The target is a monooxygenase from bacteria.
Target sequence: MTRRVRVLVWHADLGAPEELLETYHQVSRKMAGTAGLLGNELLRSTTEPGTYVLISEWESLAAFRAWDVSDGHLVTVPLRRFRDPRRPGRPFDICEVDAAY
Starting design, an antibody with a VH and a VL chain, each numbered sequentially from its first residue: VH: DVQLQESGPSLVKPSQTLSLTCSVTGDTTLVFDMSWIRKFPGNRLEYMGYVELNGNAVYNPSLKSRISITRDTSKNQYYLDLNSVTTEDTATYYCANDYFDYWGQGTLVTVSA VL: DIVLTQSPATLSVTPGNSVSLSCRASQSIYSFLHWYQQKSHESPRLLIKAANLRESGIPSRFSGSGSGTDFTLSINSVETEDFGMYFCQQLFTLPYTFGGGTKLEIK

Predicted structure:
């Protein structure tokens, strides 16, 4: 059975919350229609001020991987500057949906 | 912990291609994107571009016609190719990770006839 | 391209005294600024990220402040190992440009 995938990427606004939100909207509009992309959300942390998580959902790991290595991935470049500098190491996670209700 | 190491020729002739390798050792899972930066004589630093682990690269527009940054994940190596060099490309070349907390030692490349 | 102007170009100081180094951006870069130290024959060493976040392992005598266009690196009670070059870098807009540097030298 093919499992859906959620990709989480931690971001920080670094004093520019409106720039982060506008950049998110611009990137998301360009992502519309991407094969295998089910949607995405930008979450603002209630416990860590200035911290955000961008969550995208994909039909499968294969669909995410195909997009990840394609030129289509380059539309996300404007968001790179907002990756959270307070999270050294791995600022993202790639998760299969193991269970849901 | 991560170690970065630049390698390649120290002397390149004008009009040739400058080719450098950045080798990653230690906890290679801490390195995702790799940037190349160069320092000219006179202490001017220039950001050249980066490549993501997935192979997608973004370049400084001033170099875009001449530069290629690639990688080989099986070898934990990242590559810089700069075409059609002139003496103005003489510099110390560095690789650095996504957060710029790890830098290679730098390698001086002299472009001379 | 965003221009970062560092001043002064050279700063002579007696060890034990405190100094401040300036970096000014040609447009707002919010807090997207890193500070580096580079000693002779070494690679750059990240000191401060995101304008004011001291990197792990960096002595507490180093601190960063500012946002928008005006940024300061402060070194309280300069030690002999602190002499060398200091650079700022903006990470707001590609290409991620660097300042021209400030040389900190013994008086």
């Amino acid at each position: 059975m093919t499992r859906r995938v959620r990709v989480l990427v931690w971001h920080a606004d670094l004093g520019a919350p409106e720039e982060l939100l506008e950049t998110y909207h611009q990137v998301s509009r360009k992502m519309a229609g991407t094969a295998g992309l089910l949607g995405n959300e930008l979450l603002r942390s209630t416990t860590e001020p200035g911290t955000y998580v961008l969550i995208s959902e994909w039909e499968s790991l294969a669909a995410f991987r195909a997009w990840d290595v394609s030129d289509g991935h380059l539309v996300t470049v404007p968001l790179r500057r907002f990756r959270d500098p307070r999270r050294p190491g791995r600022p993202f996670d790639i998760c299969e949906v193991d269970a849901a209700y | 912990d991560v170690q970065l190491q630049e390698s390649g020729p120290s002397l390149v002739k004008p009009s040739q291609t400058l080719s450098l390798t950045c080798s990653v050792t230690g906890d290679t899972t801490l390195v995702f994107d790799m940037s190349w930066i160069r320092k000219f004589p006179g202490n001017r630093l220039e950001y050249m571009g980066y490549v993501e682990l997935n192979g997608n690269a973004v370049y400084n527009p001033s170099l875009k016609s001449r530069i290629s940054i690639t990688r080989d994940t099986s070898k934990n190596q990242y590559y810089l190719d700069l075409n059609s060099v002139t003496t103005e490309d003489t510099a110390t070349y560095y690789c650095a990770n996504d957060y710029f907390d790890y830098w290679g030692q730098g390698t001086l490349v002299t472009v001379s006839a | 391209d965003i221009v970062l102007t560092q001043s002064p170009a050279t700063l002579s100081v007696t060890p034990g005294n405190s100094v401040s180094l300036s970096c000014r951006a040609s447009q707002s870069i919010y807090s997207f600024l890193h500070w580096y130290q580079q000693k002779s024959h070494e690679s750059p060493r990240l000191l401060i990220k995101a304008a004011n976040l001291r990197e792990s392992g960096i002595p507490s005598r180093f601190s960063g402040s500012g946002s928008g266009t005006d940024f300061t690196l402060s070194i309280n009670s300069v030690e002999t190992e602190d002499f060398g070059m200091y650079f700022c870098q903006q990470l707001f807009t590609l290409p991620y440009t660097f300042g021209g540097g400030t040389k900190l030298e013994i008086k």
Every structure and every verdict on binding below is computed, and none has been measured.

Problem: Evaluate how Y50F in VH CDR-H2 affects this binder compared with the reference, meaning the best design so far (here, the starting one).

Solution: It probably outperforms the reference. VH Y50 lies against the target's R80, and F50 keeps that contact. The substitution removes only a hydroxyl, which has no hydrogen bond to the target in the model. One inference is that this polar group is dispensable here, though the contacts alone don't explain a gain. Y50F is carried forward.

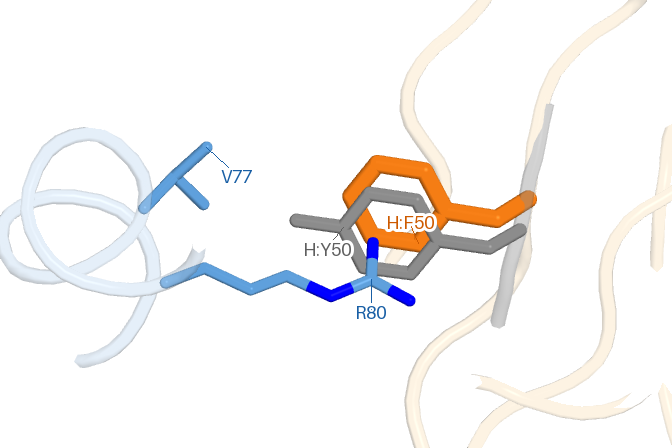
VH Y50F beside target residues V77 and R80, with the old side chain in gray, the new one in orange and the target in blue. These views use one predicted model apiece and draw its polar contacts as dashes; only those that persist from model to model count as bonds in the text.

Problem: After D33E (CDR-H1) + D98E (CDR-H3) in VH and F32S (CDR-L1) + L53F (CDR-L2) in VL, how well does this binder bind?

Solution: Probably far less well than before. VH E33 keeps the salt bridges to target R80 and R83 but no longer lies against R80. VH E98 loses its salt bridges to the same two arginines and only brushes G89. VL F32 covers L14, R81 and F82, while S32 grazes L14 alone. VL F53 still touches R86, as L53 does. Nearby, VH E52 and N54 lose hydrogen bonds to H73, although VH N56 gains one. Serine is probably too small and polar to replace the phenyl ring, but four substitutions share this loss. The reference is unchanged.

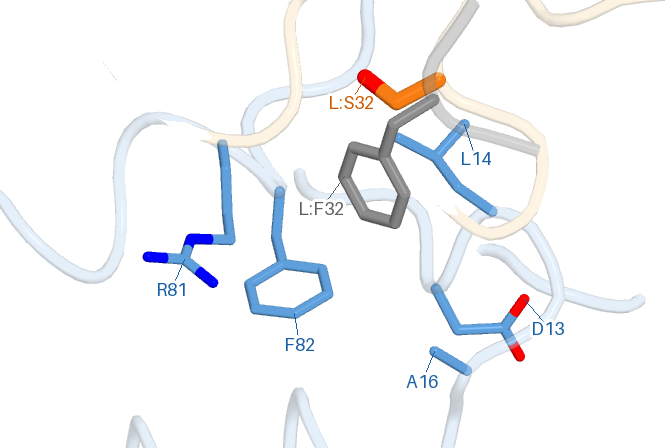
VL F32S, with target residues D13, L14, A16, R81 and F82.

Problem: Quick sanity check on V58I (CDR-H2) in VH with Y30P + F32V (both CDR-L1) in VL: gain, loss, or wash?

Solution: Loss, and a large one by prediction. The model can't place this mutant reliably on the target, so there are no new contacts to read. What is at stake is clearer. In the reference, VL Y30 sits on G15, A16 and E19 and hydrogen-bonds to E19, VL F32 covers L14, R81 and F82, and VH V58 makes only slight contact with L74 and V77. Proline has no hydroxyl to renew the bond to E19, which may contribute. The three substitutions can't be separated, and none is kept.

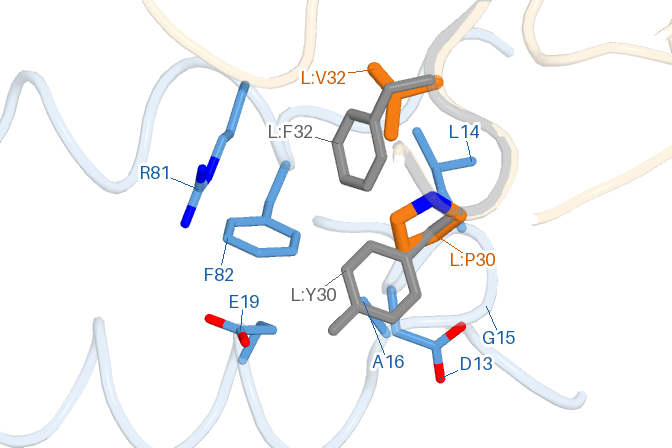
VL Y30P and F32V laid onto the earlier design's pose, with target residues D13, L14, G15, A16, E19, R81 and F82.

Problem: Rate F32Y (CDR-H1) + N56H (CDR-H2) + Y99F (CDR-H3) in VH with L91A (CDR-L3) in VL as a modification to the binder's binding.

Solution: Beneficial, most likely. VH Y32 touches R90, P91 and F92, where F32 touches G89 and P91. VH H56 keeps the hydrogen bond to the backbone of S70, adds one to the backbone of V69, and spreads from L74 alone to V69, S70, H73 and L74. VH F99 gives up a hydrogen bond to the backbone of R87 and settles on R83, D84 and P85. VL position 91 hardly meets R81 either way. Histidine's larger ring plausibly explains the wider contact at 56, but the gain belongs to the group. All four substitutions join the reference.

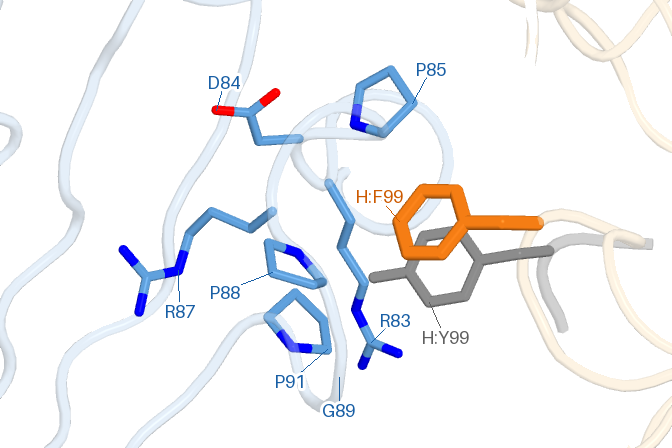
VH Y99F, with target residues R83, D84, P85, R87, P88, G89 and P91.

Problem: How would you describe the impact on binding of Y32S (CDR-H1) + N54D (CDR-H2) in VH with F92L (CDR-L3) in VL?

Solution: Strongly negative, most likely. VH S32 keeps only a faint contact with G89, losing R90, P91 and F92. VH N54 hydrogen-bonds to D68, to its backbone and to H73; D54 has none of these bonds. VL L92 still lies on R81 but loses the hydrogen bond that F92's backbone makes to it. VH D98 also loses its salt bridge to R80. A likely factor is repulsion, since D54 sets a negative charge beside the negative D68. The shares of blame remain unknown, and the reference stands.

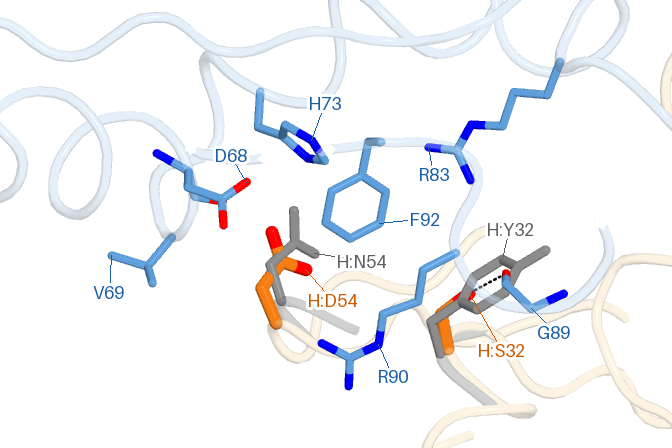
VH Y32S and N54D, with target residues D68, V69, H73, R83, G89, R90 and F92.

Problem: Would the VH variant F50Y + E52R + H56N (all CDR-H2) + F99N (CDR-H3) be a stronger or a weaker candidate for binding the target?

Solution: Much weaker, it seems from the model. VH Y50 holds the same contact with R80 as F50. VH R52 keeps a hydrogen bond to H73, but the salt bridges E52 makes to R80 and R83 vanish. VH N56 retreats from V69 and H73, and N99 swaps solid contact with R83, D84 and P85 for a light touch on R87 and G89. The clearest suspect is charge, because R52 brings a positive group near the positive R83. Still, the four come as a package, and none is adopted.

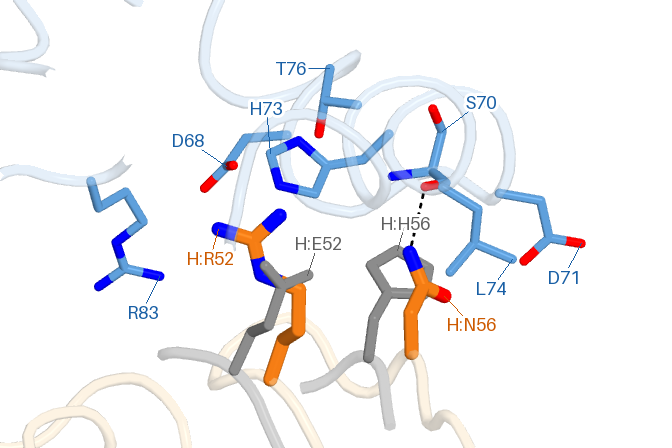
VH E52R and H56N, with target residues D68, S70, D71, H73, L74, T76 and R83.

Problem: Evaluate how F50Y (CDR-H2) + D101E (CDR-H3) in VH with S31L (CDR-L1) in VL affects this binder compared with the reference.

Solution: It probably outperforms the reference. The contacts barely explain why. VH Y50 rests on R80 just as F50 does, and VH position 101 has no lasting contact with the target before or after. VL L31 keeps both the backbone-to-backbone hydrogen bond with L14 and the contact with that residue's side, while VH E52 loses its salt bridge to R83. Perhaps leucine, being greasier than serine, suits the neighboring L14 better. No single substitution can claim the gain. All three are carried forward, so VH position 50 is tyrosine again.

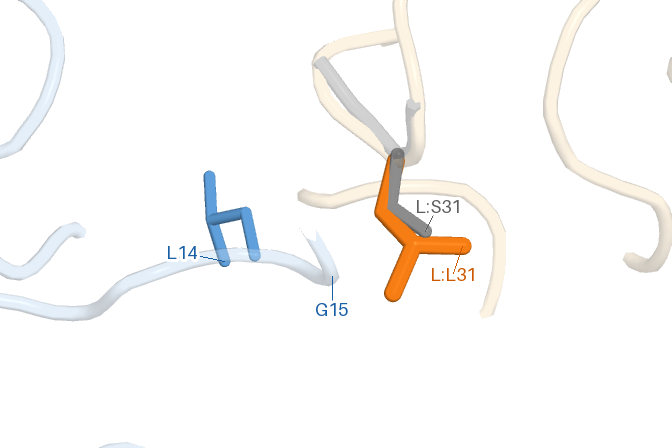
VL S31L, with target residues L14 and G15.

Problem: After T29Q (CDR-H1) + V58I (CDR-H2) in VH and F92E (CDR-L3) in VL, how well does this binder bind?

Solution: Probably less well than before. VL E92 keeps the backbone hydrogen bond to R81 and gains a salt bridge with it, but loses the ring's contact. VH I58 touches V77 more firmly than V58, and VH position 29 only skims R90 in both versions. Elsewhere, VH H56 loses its hydrogen bond to the backbone of V69, and VL A50 loses L14. An added salt bridge may not repay the loss of an aromatic surface, but the three substitutions aren't separated. The reference stays put.

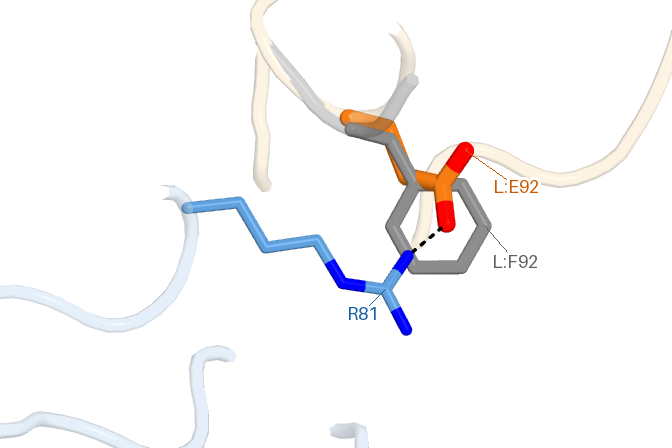
VL F92E, with target residue R81.

Problem: Quick sanity check on T29M (CDR-H1) in VH with Y30D + F32L (CDR-L1) + F92I (CDR-L3) in VL: gain, loss, or wash?

Solution: Loss, predicted to be large. VL D30 forms a salt bridge with R81 but gives up Y30's hold on G15, A16 and E19. VL L32 still meets L14, though not R81 or F82. VL I92 touches R81 without the backbone hydrogen bond. VH M29 changes little at R90. The backbone bond between VL L31 and L14 also disappears. One plausible cause is the negative D30 facing the negative E19, but the blame is shared four ways. Nothing is kept.

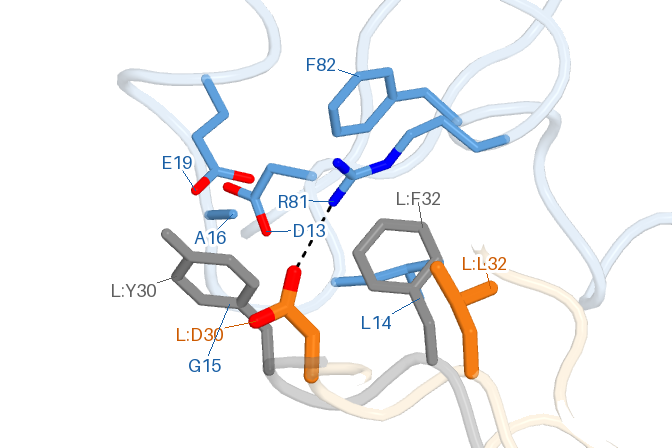
VL Y30D and F32L, with target residues D13, L14, G15, A16, E19, R81 and F82.

Problem: Rate Y50R in VH CDR-H2 as a modification to the binder's binding.

Solution: Harmful, most likely. This mutant carries one substitution, so the result belongs to it. VH R50 still touches R80, but now two positive charges sit close together, and their repulsion is the likely reason. Around it, VH E52 loses its hydrogen bond to H73 and VH H56 loses one to the backbone of D68. The reference keeps Y50.

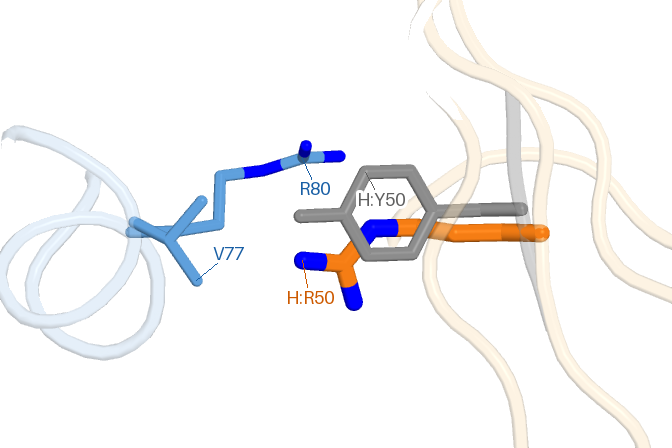
VH Y50R, with target residues V77 and R80.

Problem: How would you describe the impact on binding of D33R (CDR-H1) in VH with K49D (framework) + F92W (CDR-L3) in VL?

Solution: Strongly negative, most likely. No dependable placement of this mutant emerges, so only the old contacts can be discussed. VH D33 forms salt bridges with R80 and R83, VL K49 hydrogen-bonds to the backbone of P85, and VL F92 rests on R81 while its backbone bonds to the same residue. Reversing the charge at VH 33 would set arginine against two arginines, a reasonable suspect. The individual effects can't be told apart, and the reference remains.

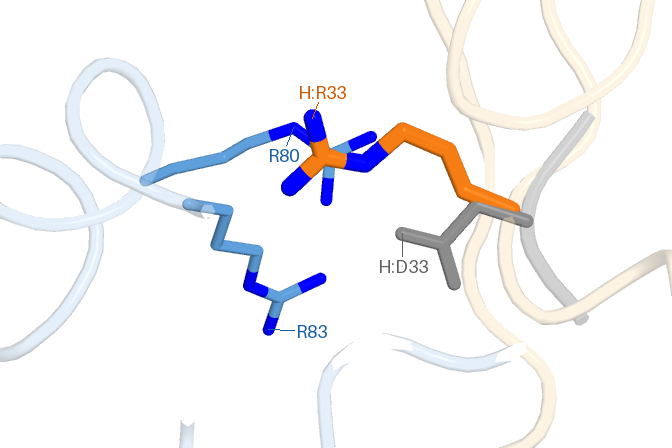
VH D33R laid onto the earlier design's pose, with target residues R80 and R83.

Problem: Would the L31P variant, changed in VL CDR-L1, be a stronger or a weaker candidate for binding the target?

Solution: Much weaker, it seems from the model, and the substitution acts alone. VL P31 still touches L14, but the backbone-to-backbone hydrogen bond with that residue is gone, and VL Y30 loses its contact with G15. Proline stiffens the backbone and limits its hydrogen bonding, which probably accounts for the damage. L31 stays.

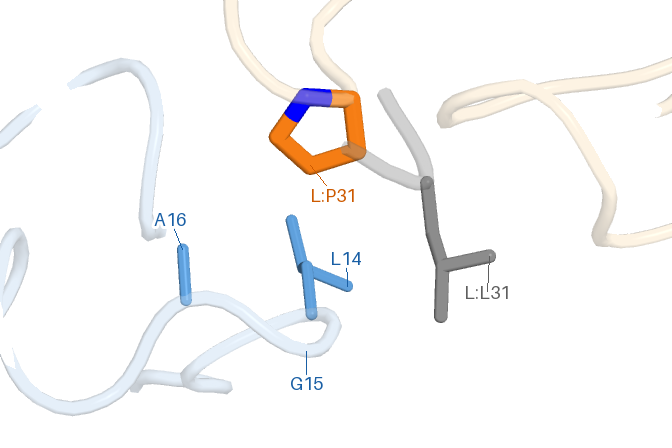
VL L31P, with target residues L14, G15 and A16.

Problem: Evaluate how Y30N in VL CDR-L1 affects this binder compared with the reference.

Solution: It probably underperforms the reference by a wide margin, again from a single substitution. VL N30 keeps a hydrogen bond to E19 but loses the broad contact with G15, A16 and E19. The backbone bond from VL L31 to L14 goes too, as do the contacts of VL A50 with L14 and of VH D33 with the side of R80. The hydrogen bond alone seems insufficient; asparagine probably lacks the bulk of the tyrosine ring. Y30 stays.

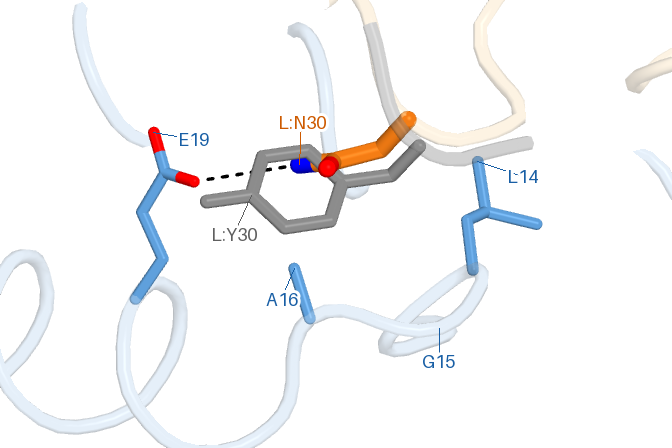
VL Y30N, with target residues L14, G15, A16 and E19.

Problem: After L53F in VL CDR-L2, how well does this binder bind?

Solution: Probably about as well as before. VL L53 lies against R86, and F53 does the same. Both side chains are large and nonpolar, so either may serve at this spot. With no predicted advantage, the substitution isn't adopted.

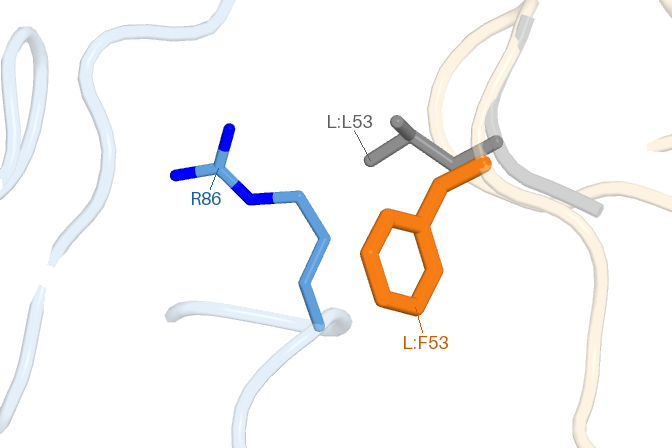
VL L53F, with target residue R86.

Problem: Quick sanity check on Y50N in VH CDR-H2: gain, loss, or wash?

Solution: Loss, by prediction. VH N50 scarcely reaches R80, probably because it is much smaller than tyrosine. Neighbors rearrange: VH E52 moves onto R80 and gains a salt bridge to R83, but VH D33 and D98 both lose their salt bridges to R80. The new contacts don't appear to make up for the old ones. Y50 remains in the reference.

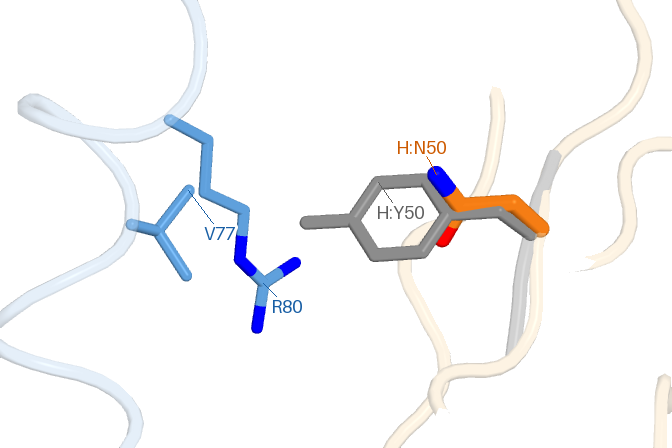
VH Y50N, with target residues V77 and R80.

Problem: Rate Y32W (CDR-H1) + Y50D (CDR-H2) + D98W (CDR-H3), all in VH, as a modification to the binder's binding.

Solution: Neutral, most likely. VH W32 extends contact to R83 and G89 and hydrogen-bonds to the backbone of G89. VH D50 forms a salt bridge with R80, while W98 trades its own salt bridge to R80 for contact with R83 and P91. VH E52 gains a salt bridge to R83, but D33 loses those to R80 and R83. Added aromatic surface may offset lost charge pairing, and the separate effects stay hidden. The reference is unchanged.

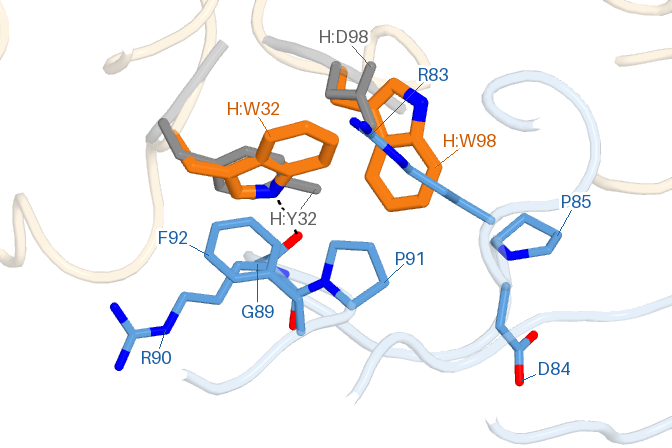
VH Y32W and D98W, with target residues R83, D84, P85, G89, R90, P91 and F92.

Problem: How would you describe the impact of A50F in VL CDR-L2 on binding?

Solution: Negative, most likely. VL F50 keeps A50's contact with L14 and adds P85, so the site itself looks richer. The cost appears next door: VL L31 loses its backbone hydrogen bond with L14, and VH F99 loses D84. A large ring replacing a methyl group probably crowds its surroundings. A50 stays.

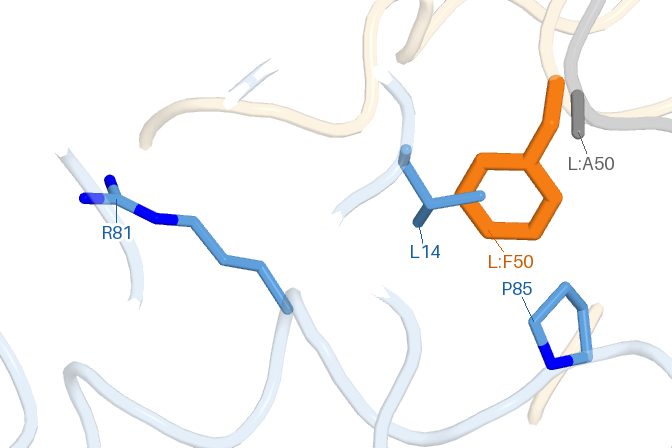
VL A50F, with target residues L14, R81 and P85.

Problem: Would the variant with Y32W (CDR-H1) + F99K (CDR-H3) in VH and Y30V (CDR-L1) + F92W (CDR-L3) in VL be a stronger or a weaker candidate for binding the target?

Solution: Much weaker, it seems from the model. VH W32 adds G89 to its contacts, and VL W92 spreads over A16, E19, R81 and F82 while keeping its backbone bond to R81. Against that, VH K99 swaps its contact with R83, D84, P85 and P91 for hydrogen bonds to the backbones of R87 and G89, and VL V30 loses E19. The backbone bond between VL L31 and L14 is also lost. Valine can't hydrogen-bond to E19 through its side chain, a likely part of the problem, though the four effects are mixed. The reference holds.

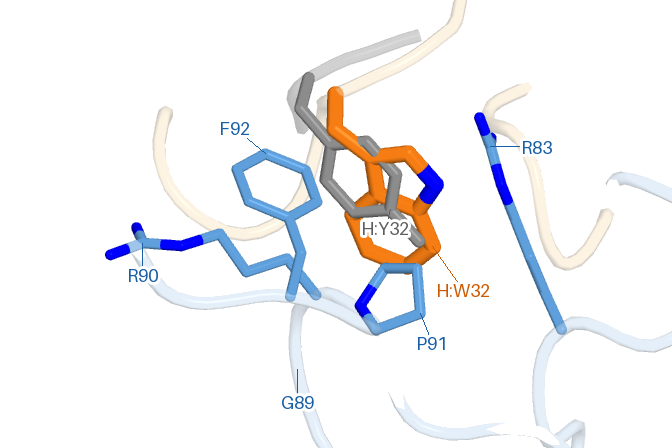
VH Y32W, with target residues R83, G89, R90, P91 and F92.

The best design overall is therefore the mutant that introduced VL S31L. Relative to the start, it carries F32Y + N56H + Y99F + D101E in VH and S31L + L91A in VL, and it is predicted to bind far better.
Best design: VH: DVQLQESGPSLVKPSQTLSLTCSVTGDTTLVYDMSWIRKFPGNRLEYMGYVELNGHAVYNPSLKSRISITRDTSKNQYYLDLNSVTTEDTATYYCANDFFEYWGQGTLVTVSA VL: DIVLTQSPATLSVTPGNSVSLSCRASQSIYLFLHWYQQKSHESPRLLIKAANLRESGIPSRFSGSGSGTDFTLSINSVETEDFGMYFCQQAFTLPYTFGGGTKLEIK

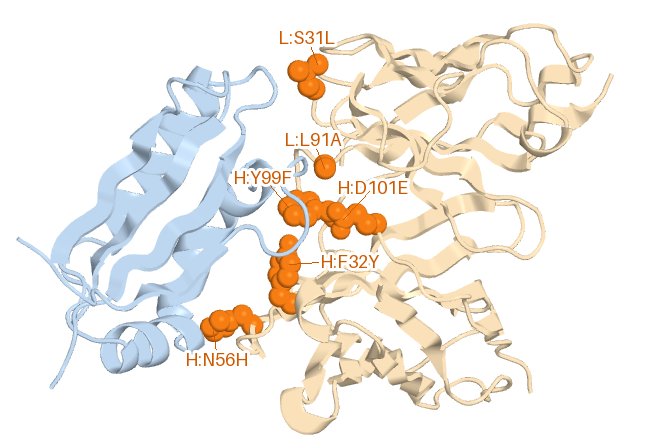
The whole final complex, with the target in pale blue, the binder in pale orange and the side chains that differ from the start as orange spheres.

What does this target want from a binder? The predictions favor matching its arginine-rich helix end with negative charge and aromatic rings. In VH, D33, E52 and D98 supply the charge for R80 and R83. Arginine at 33 or 52 appears only in mutants that fare far worse, so positive charge there is best avoided, though neither case is isolated. D98 is less certain, since tryptophan there belongs to a neutral group.

VH position 50 favors an aromatic ring against R80. Tyrosine and phenylalanine both appear in improved designs, while arginine and asparagine each do harm alone. Aspartate is tolerated within one group.

VH 32 and 99 suit aromatic side chains near R90, P91 and F92 and near R83 to P85. Serine at 32, and asparagine or lysine at 99, occur only in groups that lose badly. At the other edge, VH N54 should probably stay neutral beside D68, and histidine at 56 offers wider contact than asparagine.

In VL, Y30 is the firmest lesson: it needs both its ring and its hydrogen bond to E19, and asparagine alone is costly. L31 should keep its backbone free to bond with L14, so avoid proline. A50 should stay small, while L53 can be leucine or phenylalanine. F32 and F92 are best left as phenylalanine, with the caution that their replacements were only ever tried in company.